Design review: a helical minibinder for a Rap1a immunity protein

The starting design is a 94-residue minibinder of four helices, set against a Rap1a immunity protein domain-containing protein from Gammaproteobacteria.

Starting design: DNLKELKKALEDISEYIDASKGSNESIRHQLLGFANFFVALIGQAEEDGDEELAEMVKQAYEAVKEASKNKENPRGVGLAGLQQVIDTLQAKLS

Target: MHKILFLLTIILLSQPVAIRAQESPQVLGYGVKGCDHYNHSYNGWQEGQGDHIAEYIHYRDWLTGLVTGLSLATGTDVLKGVDVKGAMRRIQLYCDEHPTDDFFTASMDLIRLLSNLK

This is the structural model for those sequences.
Amino acid sequence: MHKILFLLTIILLSQPVAIRAQESPQVLGYGVKGCDHYNHSYNGWQEGQGDHIAEYIHYRDWLTGLVTGLSLATGTDVLKGVDVKGAMRRIQLYCDEHPTDDFFTASMDLIRLLSNLK
Amino acid sequence: DNLKELKKALEDISEYIDASKGSNESIRHQLLGFANFFVALIGQAEEDGDEELAEMVKQAYEAVKEASKNKENPRGVGLAGLQQVIDTLQAKLS
Repeated sequence: MHKILFLLTIILLSQPVAIRAQESPQVLGYGVKGCDHYNHSYNGWQEGQGDHIAEYIHYRDWLTGLVTGLSLATGTDVLKGVDVKGAMRRIQLYCDEHPTDDFFTASMDLIRLLSNLK
Repeated sequence: DNLKELKKALEDISEYIDASKGSNESIRHQLLGFANFFVALIGQAEEDGDEELAEMVKQAYEAVKEASKNKENPRGVGLAGLQQVIDTLQAKLS
């Protein structure tokens, strides 16, 4: 068994531990942006608005790096065959229900949800 | 062992970055995505008390974070920085 896979599974459960303090390096890039900002970019991208297309691409590229790192480290496709464009749509749905979360949290929730599917 | 698995993951990430066909701006954002994967891994390694793994992943994090700031050659800076971490891991595993 890969210890990195086991460690990443624990992270996907996302349970706070009372003795754990997270002073680690901070979330960077487009992952820090709020779900409301992401949904604004997503909707503008769907409508073909030029400024929003560029923003959507930044979110997509950031997500690509995150999921590629996770997939290479675990030896599995963490998106379970969903392509990045499909993942972006599912994150938009999550963000509709969680407008105060950030894009990183939404991305990890999708990965956790997909890890529970057969 | 965790350091051997990390070395393999960094080699695979380096191959991905080297093969990437995106613009420099696209690569910079991808590097920041890799950085946040490393953030998650650092947090888990620290929670598990694996300080050596946490330190090595932090070096990889700093390498991609630094590369993301370079608008002219993020690919090259990222590859060089990751290679230094890979070489350090190789020395520890020898």

All structures here are models, and every effect on binding is computed from them, not measured. Residues belong to the binder unless identified as the target's.

Helix 2 makes most of the contact. Near its start, Glu25, Ser26, His29 and Gln30 gather around target His58 and Asp61. Farther along, Phe34 and Phe37 cover the target helix from Gly65 to Ala73, while Leu32, Asn36, Val39 and Ile42 face the target loop from Pro25 to Gly29. Helix 1 flanks that target helix, and helix 3 flanks the loop. Each design is compared with the best so far, called the working design.

1. In p.Asp12Glu/p.Ala35Met, the original aspartate rests against target Leu72 and the alanine grazes target Leu28. The calculation strongly disfavors the pair. Glu12 keeps its partner and Met35 presses on target Leu28, but Lys65 loses that leucine and Asn36 loses target Trp62. The longer methionine may crowd the loop, although its effect is not isolated.

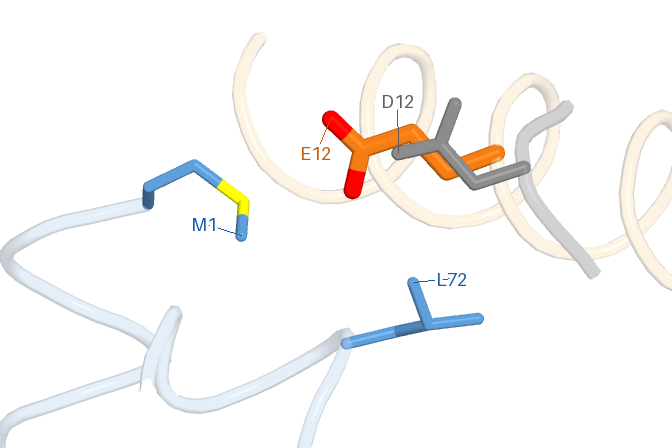
The p.Asp12Glu site with target Met1 and Leu72, showing the old side chain in gray, the new one in orange and target residues in blue. These views use one predicted model apiece and draw its polar contacts as dashes; the description keeps to bonds found in a majority of the models.

2. The pair p.Glu25Arg/p.Ala40Pro replaces a glutamate touching target His58 and an alanine with no consistent partner. Computed binding goes down sharply, and the binder cannot be placed reliably. Proline lacks the backbone NH that a helix needs, so a disrupted helix 2 is plausible, though the charge reversal may contribute.

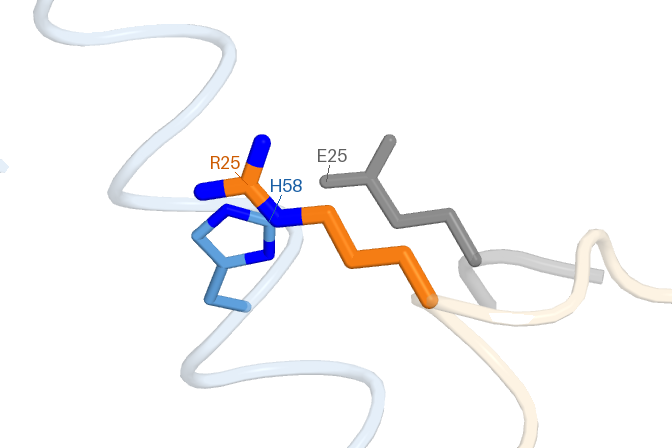
The p.Glu25Arg site beside target His58.

3. With p.Ala40Tyr, the same unengaged alanine becomes a large aromatic residue. This comes out far ahead in the prediction and becomes the working design. Tyr40 lies against target Leu70, Met108 and Leu117, the binder shifts, and Phe37 gains target Leu66. The ring probably covers a hydrophobic patch that a methyl group cannot reach.

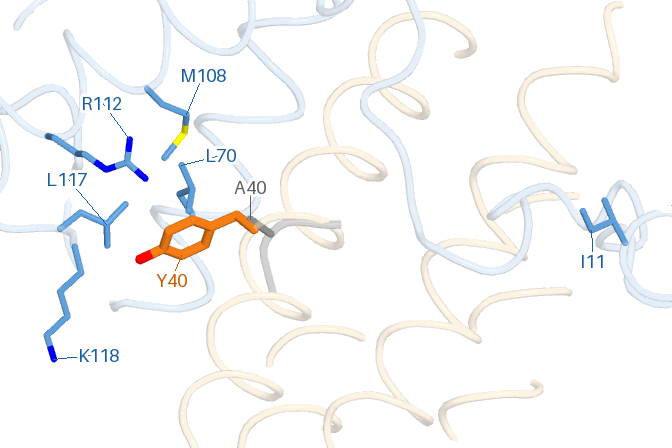
The p.Ala40Tyr site among target residues including Leu70, Met108, Arg112, Leu117 and Lys118.

4. Next is p.His29Ile/p.Leu32Ser, where the histidine now contacts target Tyr30 and His58, and the leucine covers target Leu28 and Gly29. The design ranks far lower. In a shifted pose, Ile29 meets target His58, Asp61 and Trp62 but not Tyr30, Ser32 only skims the surface, and Phe37 loses target Leu66. Losing either the histidine ring or the leucine's nonpolar bulk could be responsible.

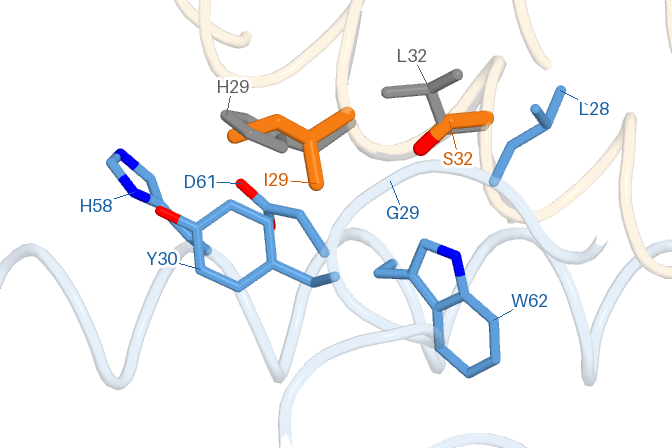
The p.His29Ile/p.Leu32Ser sites with target Leu28, Gly29, Tyr30, His58, Asp61 and Trp62.

5. The mutations p.Tyr61Val/p.Arg75Lys fall in helices 3 and 4. Tyr61 touches target Pro25 and Leu28 and hydrogen-bonds to the backbone of target Gln26, while Arg75 has no regular contact. The calculation favors the pair, and both are carried forward. Neither new residue engages the target, but target Gln26 now meets Val39 and forms a backbone hydrogen bond with Asn36. Meanwhile Leu32 leaves target Leu28, Ile42 leaves target Pro25, and Asn36 loses a hydrogen bond to target Trp62. Removing the ring may let the loop resettle, but these mixed changes do not clearly explain the gain.

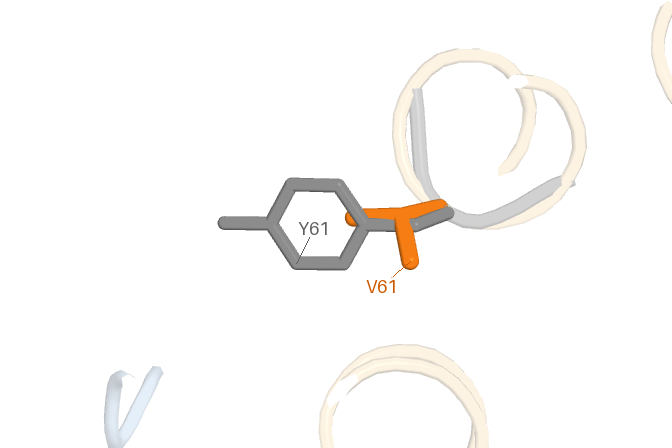
The p.Tyr61Val site, with the old binder laid onto the new pose and no target residue near enough to draw.

6. In p.Asp48Val, a helix 2 aspartate with no lasting target contact gives up its charge. Computed binding is essentially unchanged, and the working design stands. Valine finds no partner either, suggesting that this position lies beyond the binding surface.

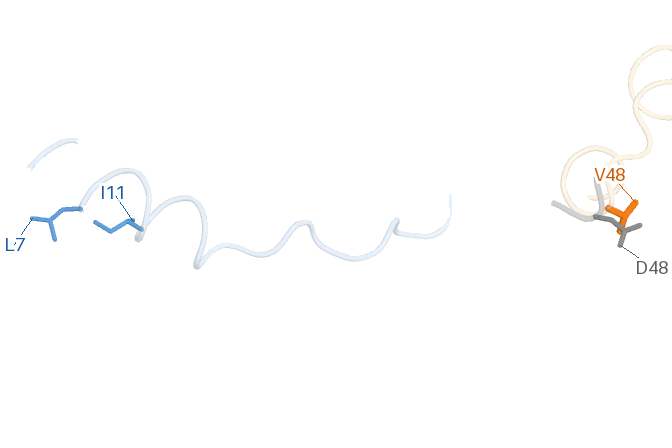
The p.Asp48Val site with target Leu7 and Ile11.

7. The design p.Asp1Gly/p.Gln30Asp alters the unengaged first residue and a glutamine lying against target Asp61. It falls far behind in the prediction and yields no trustworthy pose. Repulsion between Asp30 and target Asp61 is a reasonable suspicion, though there are no contacts to confirm it.

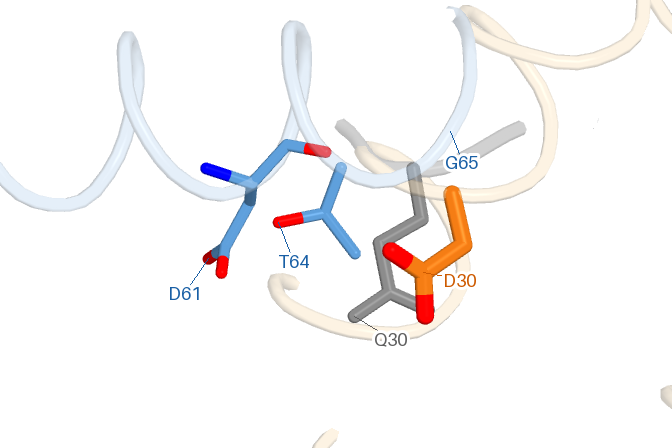
The p.Gln30Asp variant laid onto the earlier design's pose, near target Asp61, Thr64 and Gly65.

8. In p.Asp1Met/p.Gln44Leu, hydrophobic side chains replace two polar ones that make no steady contact in the working design. The ranking hardly moves, so neither is kept. Met1 brushes target Ala73, Leu44 brushes target Lys118, and Glu25 gains a hydrogen bond to target His58. These peripheral contacts seem too slight to matter.

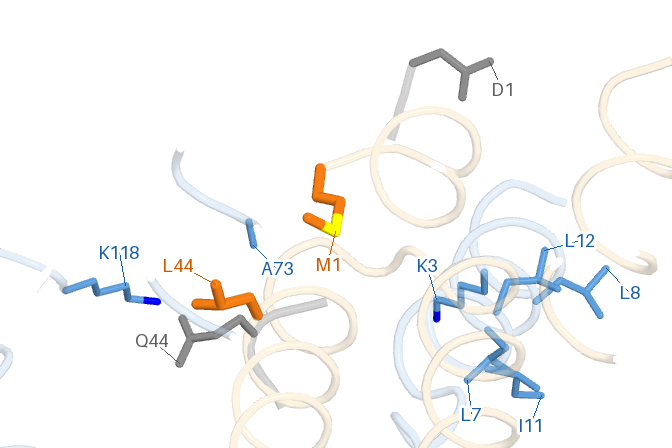
The p.Asp1Met/p.Gln44Leu sites with target residues including Leu7, Ile11, Ala73 and Lys118.

9. The pair p.Leu32Met/p.Phe37Tyr changes a leucine on target Gly29 and a phenylalanine on target Gly69, Leu70 and Ala73. Computed binding drops steeply. Tyr37 keeps the same neighbors and Met32 adds target Leu28, so the contacts alone do not explain the loss. One possibility is that the added hydroxyl has neither room nor a polar partner against this nonpolar stretch of helix.

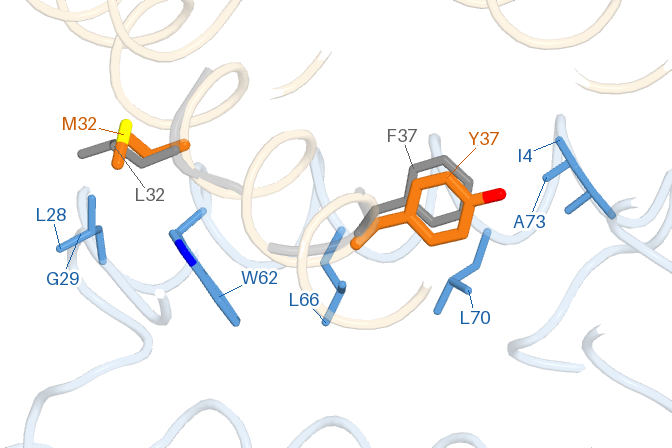
The p.Leu32Met/p.Phe37Tyr sites with target residues including Leu28, Gly29, Leu66, Leu70 and Ala73.

10. On helix 1, p.Glu5Met replaces a glutamate that has no stable target partner in the working design. The two designs rank about level, and glutamate stays. Met5 is equally unengaged, so its nonpolar surface presumably has nothing to bury itself against.

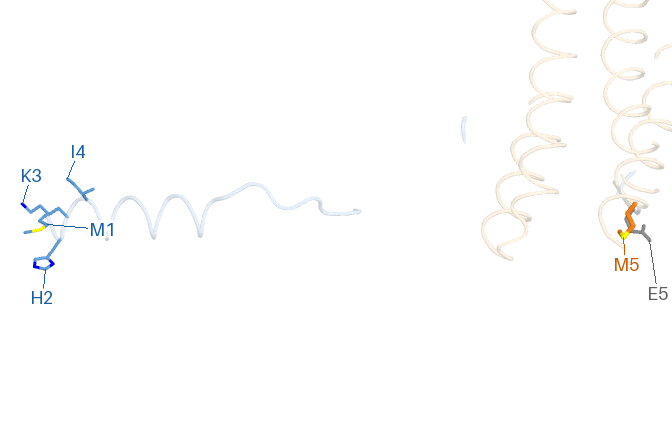
The p.Glu5Met site with target Met1, His2, Lys3 and Ile4.

11. With p.Asp1Glu/p.Gln30Ile, the mutations again fall on the free first residue and the glutamine beside target Asp61. The design is heavily disfavored by the calculation, with no dependable placement. Since position 1 accepts methionine in design 8, position 30 is the likelier cause. Isoleucine is uncharged, so repulsion cannot explain both this result and design 7; the site may need glutamine's flexible, neutral, polar side chain.

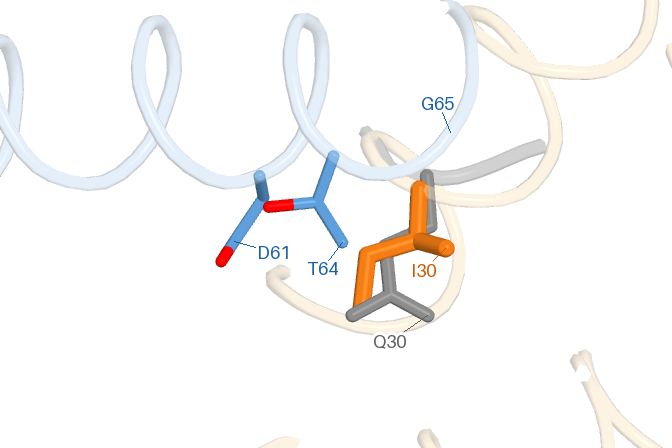
The p.Gln30Ile site with target Asp61, Thr64 and Gly65.

12. The single mutation p.His29Gln removes a ring that lies against target Tyr30 and His58 and hydrogen-bonds to the latter. It ranks much lower. Gln29 touches both residues and target Asp61, but lacks the hydrogen bond. Consistent with design 4, histidine's flat shape and bonding geometry appear to count for more than simply filling the space.

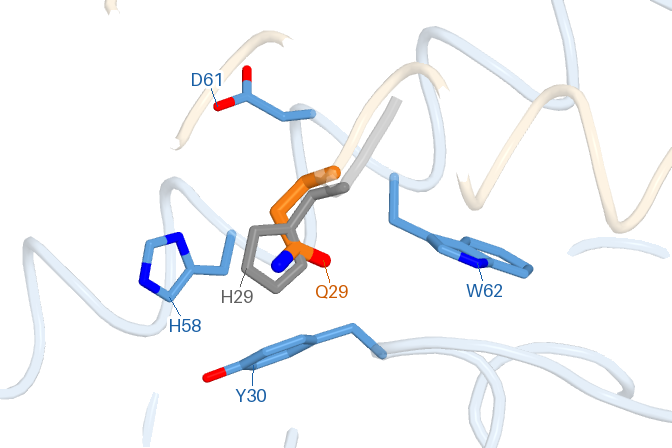
The p.His29Gln site with target Tyr30, His58, Asp61 and Trp62.

13. In p.Asn36Ala/p.Phe37Ala, two central side chains shrink. Asn36 hydrogen-bonds to the backbone of target Gln26 and Leu28 and touches target Val27, Trp62 and Phe104; Phe37 covers target Gly69, Leu70 and Ala73. Computed binding goes up, and this becomes the working design. Ala36 retains target Trp62 and Phe104, and Ala37 sits against target Leu66, Gly69 and Leu70. Although Val39 loses target Gln26, Ile13 gains target Leu72, His29 gains target Asp61, and Gly33 forms a backbone-to-backbone hydrogen bond with target Leu66. Smaller residues probably let the helices draw closer, but neither mutation can be credited alone.

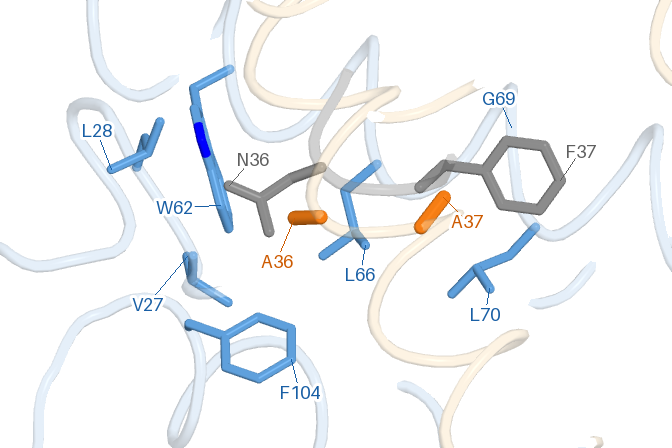
The p.Asn36Ala/p.Phe37Ala sites with target residues including Val27, Trp62, Leu66, Gly69, Leu70 and Phe104.

14. The design p.Ser14Ala/p.Ala36Gly changes a serine without a target partner and the alanine against target Trp62 and Phe104. The calculation shows no real preference, and neither mutation is adopted. Gly36 makes only glancing contact with target Trp62, Leu66 and Phe104, suggesting that the alanine's methyl group contributes little.

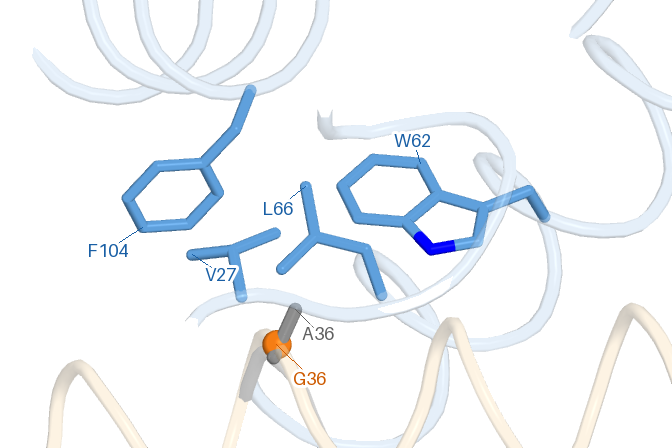
The p.Ala36Gly site with target Val27, Trp62, Leu66 and Phe104.

15. In p.Tyr16Phe/p.Lys58Ala, the tyrosine leans on target Thr68 and the lysine on target Pro25. The prediction is about even, leaving the working design in place. Phe16 preserves its contact, whereas Ala58 has none. Both the hydroxyl and the lysine contact appear dispensable.

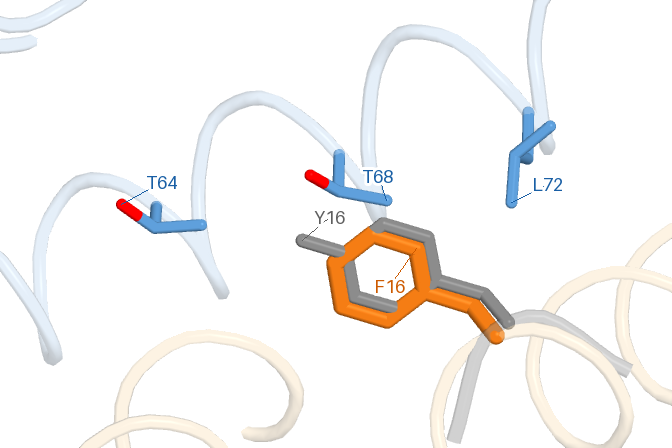
The p.Tyr16Phe site with target Thr64, Thr68 and Leu72.

16. The pair p.Asp50Asn/p.Asn70Asp moves a negative charge between two loop positions, neither in steady contact with the target. Computed binding holds about level, and the pair is not kept. The new residues also stay off the interface, which probably accounts for the result.

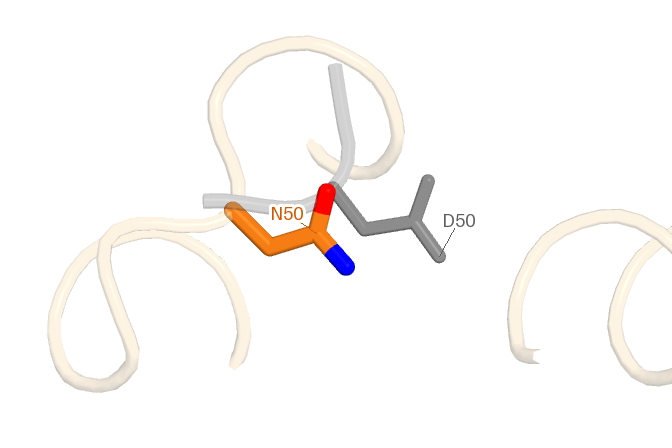
The p.Asp50Asn site, with no target residue close enough to show.

17. With p.Phe34Asp/p.Ala37Tyr, the residues replaced are a ring spanning target Gly65, Thr68 and Gly69 and an alanine against target Leu66, Gly69 and Leu70. The design ranks far lower and has no reliable pose. Either mutation could do this: aspartate puts a charge where the ring covered a flat surface, and tyrosine adds bulk where the helices seem closest.

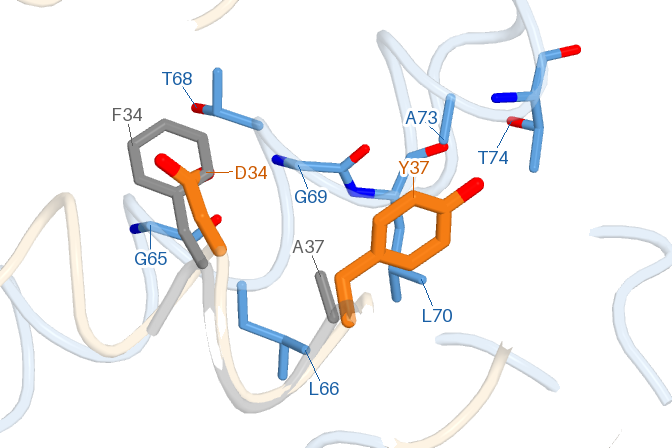
The p.Phe34Asp/p.Ala37Tyr variant laid onto the earlier design's pose, with target residues including Gly65, Thr68, Gly69 and Leu70.

18. The mutation p.Glu25Ser shortens a side chain resting on target His58. It comes out roughly even in the prediction, and Glu25 is retained. Ser25 scarcely reaches the histidine, which suggests that neither length nor negative charge is essential here.

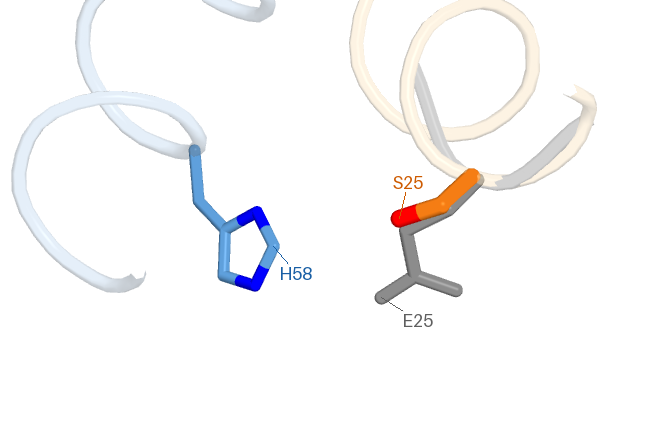
The p.Glu25Ser site beside target His58.

19. In p.Glu25Asp/p.Gly33Phe, the glutamate touches target His58, and the glycine shares a backbone hydrogen bond with target Leu66. Computed binding goes down by a wide margin, and the binder's position becomes uncertain. Given the tolerance at position 25 in design 18, the likelier cause is a phenyl ring forced between closely opposed backbones.

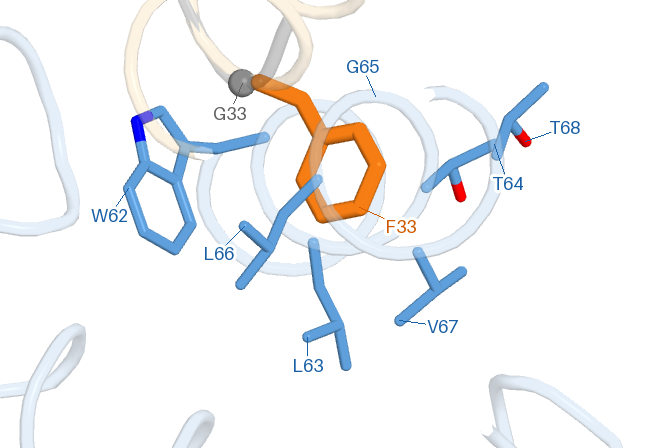
The p.Gly33Phe variant laid onto the earlier design's pose, against target Trp62 through Thr68.

The best overall is design 13, which carries p.Asn36Ala/p.Phe37Ala/p.Ala40Tyr/p.Tyr61Val/p.Arg75Lys. It ranks far higher than the start, and its interface is predicted with confidence.

Final design: DNLKELKKALEDISEYIDASKGSNESIRHQLLGFAAAFVYLIGQAEEDGDEELAEMVKQAVEAVKEASKNKENPKGVGLAGLQQVIDTLQAKLS

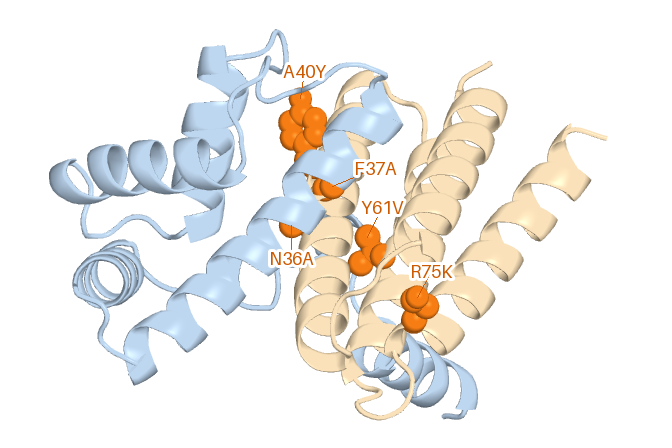
The whole final complex, with the target pale blue, the binder pale orange and side chains that differ from the start as orange spheres.

Against this target, the predictions favor a helix with a low-profile center and larger side chains around it. Gly33, Ala36 and Ala37 lie close against target Trp62, Leu66, Gly69 and Leu70, with glycine also tolerated at 36. Beside them, Phe34 supplies a flat ring over target Gly65 and Gly69, and Leu32 gives nonpolar cover to the target loop.

The firmest evidence, from single mutations, concerns the residues on either side of this center. Tyr40 reaches the hydrophobic patch of target Leu70, Met108 and Leu117, and in the final model it hydrogen-bonds to the backbone of target Lys118. His29 provides a hydrogen-bonding ring at target His58 that glutamine does not replace. Paired mutations also support keeping Gln30 beside target Asp61, and favor Val61 together with Lys75.

The calculations argue against bulk at 33, tyrosine at 37, acids at 30 or 34, isoleucine at 29 or 30, serine at 32 and proline at 40, though each of these warnings rests on paired mutations. The changes tried at peripheral positions 5, 14, 44, 48, 50, 58 and 70 leave predicted binding much the same.